# A minibinder at the strand edge of a Halorhodospira nuclease family protein

A histidine projects from a helix beside an accessible β-strand on the target, a bifunctional nuclease family protein from Halorhodospira. Its ring can both hydrogen-bond and lie against nonpolar groups, which suits a site where backbone, hydrophobic patches and acidic loops meet. All structures and binding effects described here are inferred by computation, and none has been observed experimentally.

Target sequence: MGFMGFAGLAHATEREMIGERDEMVEAEVSTLAVSEDAAPVPLVLLKGVDSEQVIPIFIGNNEAQAIHSALHGYQPPRPMTHDLFGAVLESMDGTLKAVFIDGILDGAYIAILELSLPGRDEPVYIDSRASDAIALALRAEAKIFVSPQVIEAAEEHEEFEPLEKQPPIEQHQVDSNPMATYCLSSERPEIFC

Starting binder, 63 residues: KIKVLVLILDIDDEEGFGYLLHFISLAQDLRAQGVSDEEIKKEIKKLKDEYDEFIEEKKRERQ

Co-folded model of the target and the binder:
Amino acid sequence: MGFMGFAGLAHATEREMIGERDEMVEAEVSTLAVSEDAAPVPLVLLKGVDSEQVIPIFIGNNEAQAIHSALHGYQPPRPMTHDLFGAVLESMDGTLKAVFIDGILDGAYIAILELSLPGRDEPVYIDSRASDAIALALRAEAKIFVSPQVIEAAEEHEEFEPLEKQPPIEQHQVDSNPMATYCLSSERPEIFC
Amino acid sequence: KIKVLVLILDIDDEEGFGYLLHFISLAQDLRAQGVSDEEIKKEIKKLKDEYDEFIEEKKRERQ
């Protein structure tokens, strides 16, 4: 068990960044999507700010709602969880500086929230699901970074989860998969559609 | 490499997006119950058609 140095002590929700900060890729949310399947799974498509790189991040239904609301500036009648987080952080004079989607744990993408808090000389890193980090970053207008390791894993994961390749969407396929009409109306066609 | 197909969601309406997520949740529940993909698609298409009709009726009420 050895020595737990000053930098090595962490709370249950705090953790160190996985990977090198200067190797992170800045990205922004491009759009929301769902897998082409009878029982779809939502995902957010991130796009590198200085490249044509697209990084798909699978998310849950509730997180998809939270991201959609942030993207379109929806103000719900009562604060959603992610709005409440921002309000609490602001009430403590804290700031969300950035988020880093830096790893994968148990098949899910994980992230850290980089917080600046009064009375702390250094940033606080809070463990988060990637989806929550994205939802919070959009609300705070904070930058989103993705590690090279996550980018590689996203590409490798897609390669090992084969879906039957389909031809370009035809009228018949649109009728049998009602979600397909959303693909045909997109302003930003991705390699996944 | 095998390309994964996804459907891009281009919906800026919060109510419409909520309805879409409801369809997704139902489809996921049906699959968990063992309903075939063919039947799931049929049920979702039915609900989508009802939603489209609802939207068209809202447009007529505004005129």

In the starting model, the binder's N-terminal strand pairs with the target backbone from Leu32 to Glu36. Its first helix reaches from target His68 to the loop around Pro40, and its second helix also touches that loop. Each round makes substitutions in the parent sequence, the best binder so far.

## The first helix and the N-terminal segment

Round 1 combines E14L, F17L and I44K, and predicted affinity decreases. Binder Glu14 hydrogen-bonds to target Gln65, His68 and Ser69, whereas leucine only rests against Tyr74. Binder Phe17 spans target Leu32, Ala64, Gln65 and His68, of which the smaller leucine retains His68 alone. Lys44, in the second helix, meets target Phe192. The binder also moves and loses backbone bonds to target Val34 and Glu36, although its Lys3 now pairs with the latter. Weaker helix packing and disturbed pairing may both contribute.

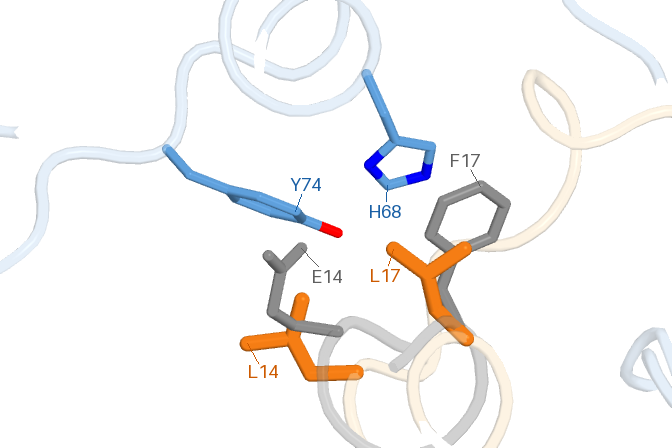
F17L and E14L near target His68 and Tyr74, with old side chains in gray, new ones in orange and target residues in blue. Throughout, dashed lines are the polar contacts of just the one model drawn; a bond that most other predictions lack is treated as absent in the text.

Round 2 introduces V4L, L7I and L21F, which together are expected to enhance affinity. In the binder's N-terminal loop, Leu4 trades valine's contact with target Glu158 for Phe58 and Phe160, plausibly better partners for a hydrocarbon side chain. Ile7, a residue well suited to strands, preserves the backbone bond to target Val34. In the first helix, Phe21 keeps target Asn61 but gives up Ala64 and Gln65. The individual contributions are unresolved, and all three enter the parent sequence.

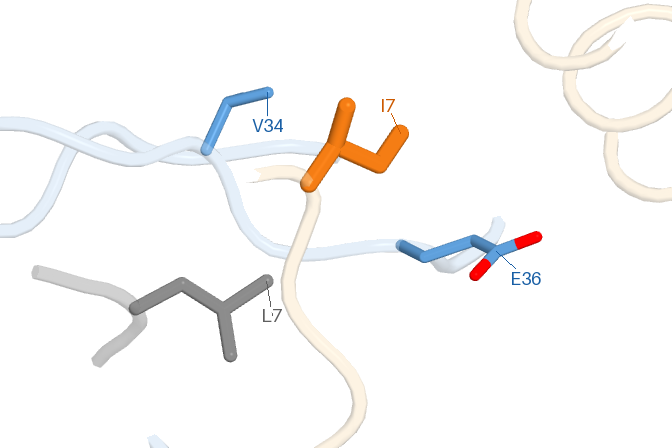
L7I beside target Val34 and Glu36.

Round 3 makes I2V and Q28S, and predicted affinity decreases sharply. Binder position 2 only grazes the target, at Glu159 before and Asp37 after, and position 28 in the first helix has no persistent partner in either form. Local contacts therefore explain little. In the altered pose, however, binder Val6 leaves target Ala33 and Leu43, and binder Ile11 loses its backbone hydrogen bond to target His68.

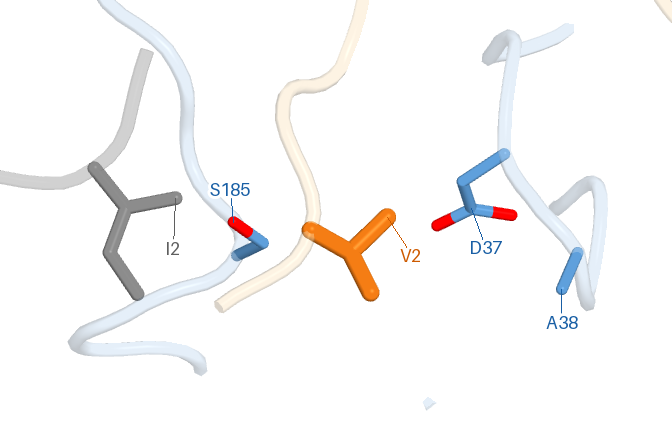
I2V with target Asp37, Ala38 and Ser185.

## The pairing strand and its neighbors

Round 4, with I8E, G16S and F17L, is predicted to be very harmful. On the binder strand, Ile8 lies against target Thr31, a contact that glutamate does not keep here. Position 16 stays clear of the target, while Leu17 gives up target Leu32 and Gln65. The strand also slips, so that binder Leu5 pairs with target Val34 instead of Glu36. This change of register may account for much of the loss.

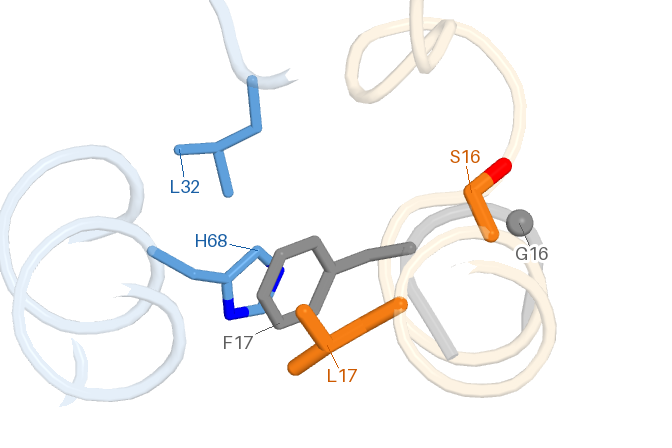
F17L and G16S with target Leu32 and His68.

Round 5 brings together L5Y, I8E and E14P and is predicted to be harmless, with affinity about unchanged. Binder Tyr5 keeps the backbone bond to target Glu36 and adds contact with Gln166. Glu8 now lies against target Thr31, Leu45 and Pro162, so glutamate can be accommodated in this context. Pro14 removes only a faint contact with target His68. The parent sequence is retained.

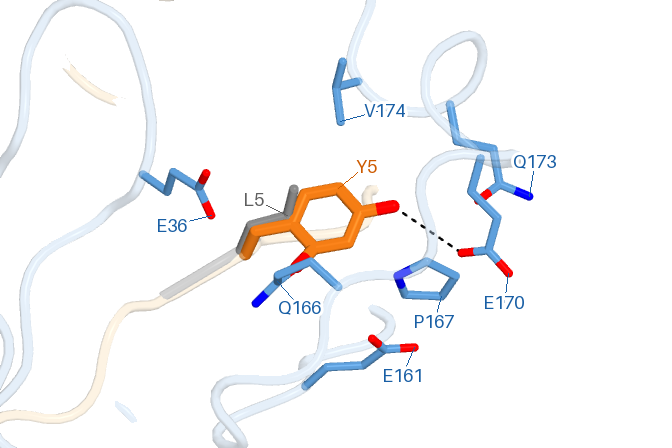
L5Y among target Glu36, Glu161, Gln166, Pro167, Glu170, Gln173 and Val174.

## The helical pair and the acidic loop

Round 6 tests L26R and Q28I, which are expected to reduce affinity greatly. Neither position in the binder's first helix holds a lasting target contact in the parent sequence, and the variant cannot be placed reliably on the target. An effect on the binder's own fold is possible, but the contacts offer no explanation.

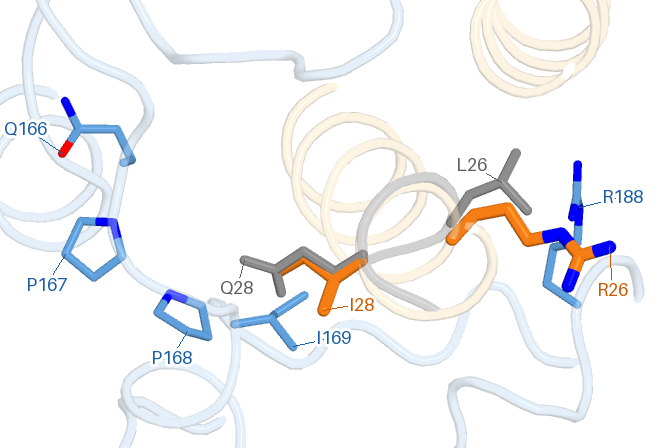
Q28I and L26R overlaid on the parent pose, with target Gln166, Pro167, Pro168, Ile169 and Arg188.

Round 7 combines L20V, L26F and K41F, and predicted affinity decreases steeply. In the parent sequence, Leu20 rests on target Val34 and Pro42, and Lys41 on target Ala38. Valine is shorter than leucine and less suited to a helix, and the added rings may crowd the binder's helices. These remain conjectures because the variant's pose is too uncertain to interpret.

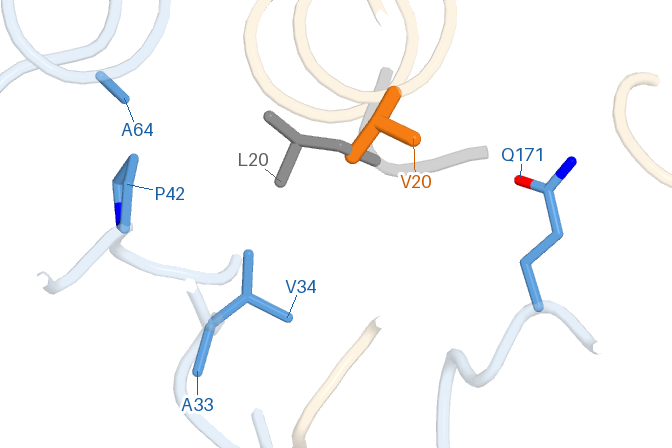
L20V with target Ala33, Val34, Pro42, Ala64 and Gln171.

Round 8 pairs E14P with K41V and is predicted to be helpful. Binder Glu14 by now only brushes target His68, and proline, often tolerated at the start of a helix, has no lasting target contact. In the second helix, Val41 keeps target Ala38 and adds Asp37. A compact side chain may fit this loop well, although neither substitution is tested alone. Both join the parent sequence.

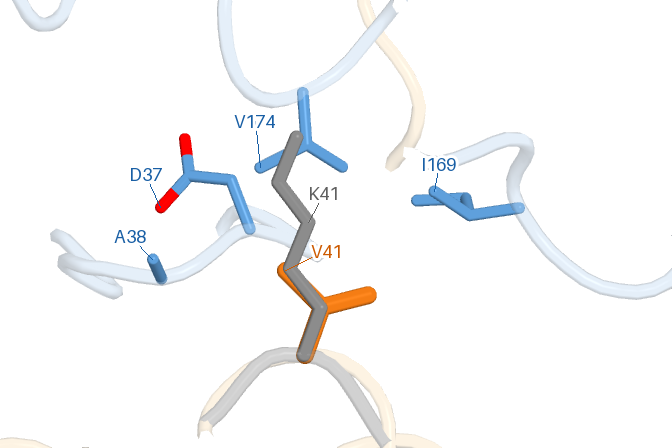
K41V with target Asp37, Ala38, Ile169 and Val174.

## The loop after the binder strand

Round 9 makes I11T, F17L and K45R, a set expected to reduce affinity substantially. Binder Ile11 lies against target Leu32 and His68, and its backbone hydrogen-bonds to His68 and His72. The smaller, polar threonine retains only the His72 bond. Leu17 also leaves target Leu32, touching Gln65 and His68. Arg45, in the second helix, forms a salt bridge with target Glu36, which apparently cannot offset the losses.

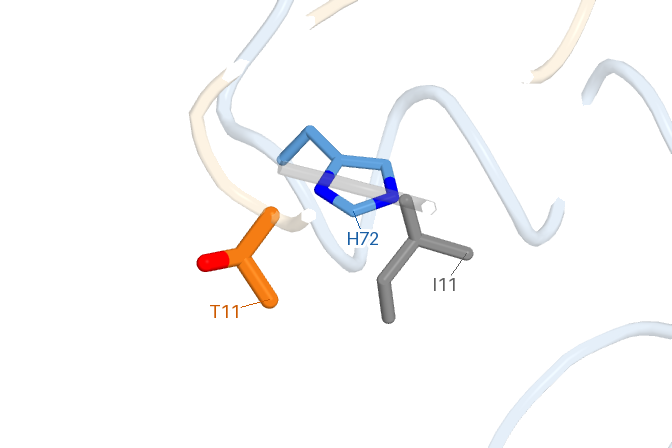
I11T beside target His72.

With L9M, D12S and K45R in round 10, predicted affinity decreases. Binder Met9 preserves leucine's hydrogen bonds to target Thr31 and Leu32 and its packing against Leu32 and Ala33. Ser12 drops a marginal contact with target His72, and Arg45 again bridges to target Glu36. The cost may lie elsewhere, since binder Ile8, Leu20 and Phe23 part from target Thr31, Val34 and Pro40, respectively.

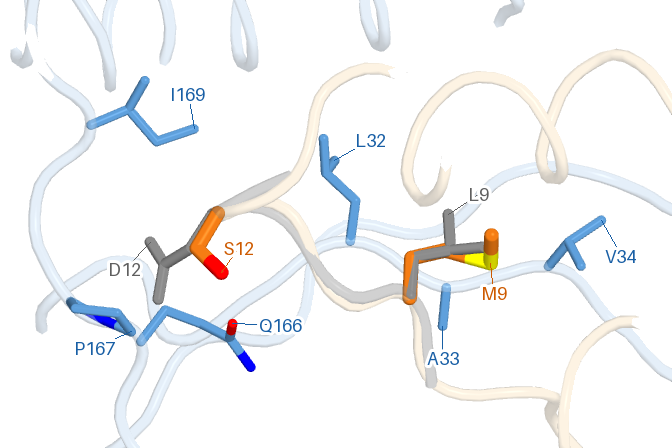
L9M and D12S with target Leu32, Ala33, Val34, Gln166, Pro167 and Ile169.

Round 11 applies L5Y, I8E and I11T and is predicted to be harmful. Binder Tyr5 keeps its backbone bond to target Glu36 and touches Pro167, while Glu8 stays against target Thr31. Thr11 still contacts target Leu32 and His68 but loses the bond to His72. Because L5Y and I8E belong to the neutral set of round 5, suspicion falls on threonine, although the backgrounds differ.

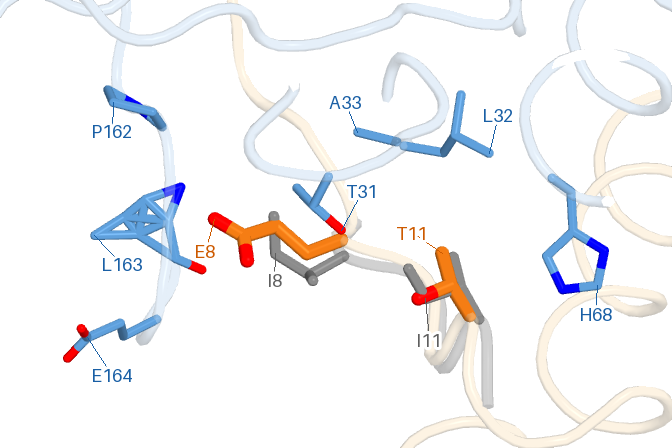
I11T and I8E with target Thr31, Leu32, Ala33, His68, Pro162, Leu163 and Glu164.

## The ends of the paired segment

In round 12, K3N and L9M are expected to reduce affinity severely. Binder Lys3 lies along target Glu159, which the shorter, uncharged asparagine hardly reaches. Met9 keeps its backbone bonds but loses target Ala33. Binder Ile11 also disengages from target His68, and Leu20 from target Val34. A flexible methionine may seat this end of the strand less firmly than leucine.

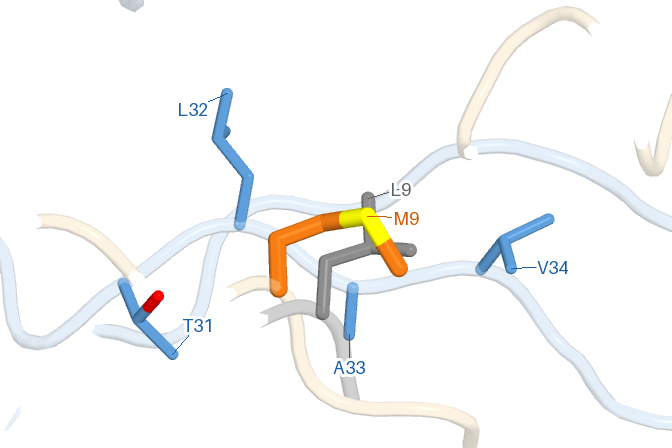
L9M with target Thr31, Leu32, Ala33 and Val34.

Round 13 makes the conservative substitutions L4I and R31K, and predicted affinity decreases. Binder Ile4, branched nearer the backbone than leucine, keeps target Phe58 but loses Phe160. In the first helix, Arg31 hydrogen-bonds to the backbone of target Ala38, whereas lysine merely skims Ala38 and Ala39. Either loss could matter, suggesting that shape and reach count even when the chemistry is similar.

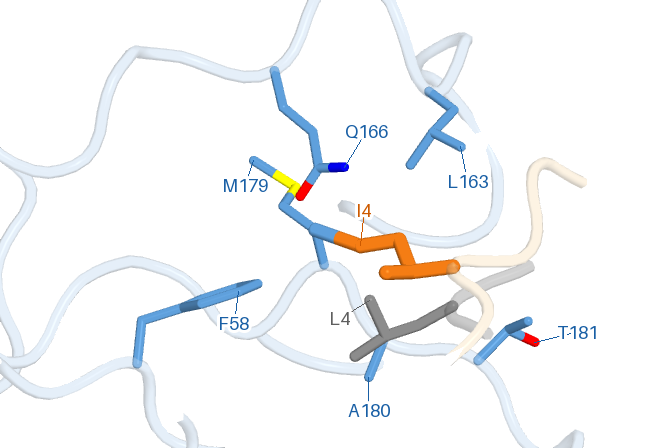
L4I with target Phe58, Leu163, Gln166, Met179, Ala180 and Thr181.

Round 14, comprising L9M, G16S and F17L, is predicted to be harmful. Binder Met9 again loses target Ala33, and Ser16 finds no stable partner. Leu17 keeps target Leu32 and His68 and adds His72, so lost contact at position 17 cannot explain this result. Instead, the pose adjusts, and binder Ile11 gives up target Leu32 and its bond to His68 while gaining Leu71.

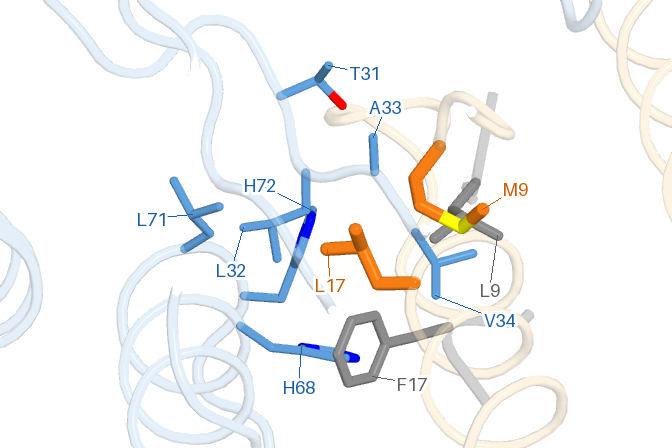
L9M and F17L with target Thr31, Leu32, Ala33, Val34, His68, Leu71 and His72.

Round 15 introduces D12A and K59R, and predicted affinity decreases greatly. Binder Asp12 makes only glancing contact with target His72, and Lys59, late in the second helix, has no regular partner. The variant yields no trustworthy pose. Aspartate might stabilize the turn into the first helix, but the contacts leave the loss unexplained.

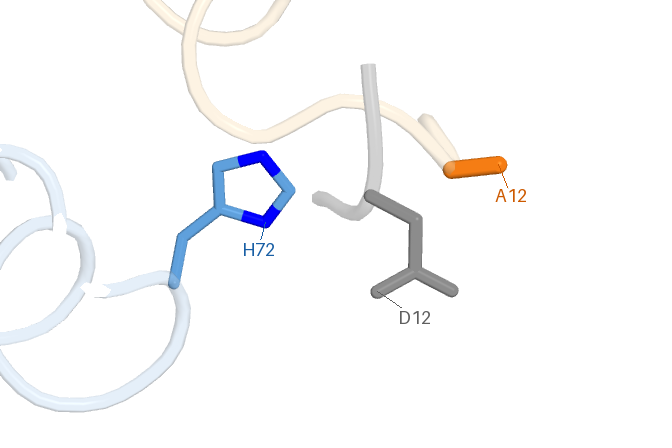
D12A overlaid on the parent pose, near target His72.

## The complex as a whole

The best design is that of round 8, carrying V4L, L7I, E14P, L21F and K41V. Its interface is confidently modelled, and it is expected to bind more tightly than the starting design.

Final binder: KIKLLVIILDIDDPEGFGYLFHFISLAQDLRAQGVSDEEIVKEIKKLKDEYDEFIEEKKRERQ

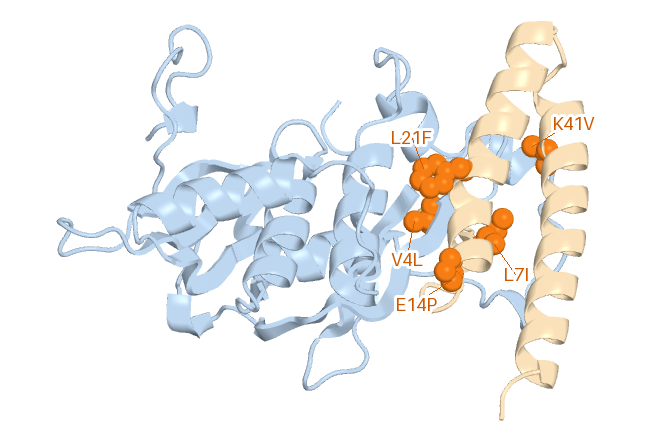
The final complex, with the target in pale blue, the binder in pale orange and side chains that differ from the start as orange spheres.

## What the target asks of a binder

The predictions favor a strand held in register, with binder positions 5, 7 and 9 pairing with target Glu36, Val34 and Leu32. Around it they favor well-fitted hydrophobic side chains: Leu4 against target Phe58 and Phe160, Leu9 over target Leu32 and Ala33, and Ile11 and Phe17 against target Leu32 and His68.

On the binder's helices, the favored arrangement places Phe21 by target Asn61 and Gln65, and nonpolar residues at 20, 23 and 24 over target Val34, Pro40 and Pro42. Arg31 supplies a long hydrogen-bond donor, and Val41 a compact surface, at the loop around target Ala38. Binder positions 5, 8 and 14 appear more tolerant, depending on context.

The predictions disfavor every tested combination containing L9M, I11T or F17L, and adding a salt bridge through K45R rescues neither variant that carries it. Changes at binder positions 12, 26 and 28 also accompany predicted losses despite little direct contact. Since substitutions are always made in groups, these preferences describe combinations more securely than single residues.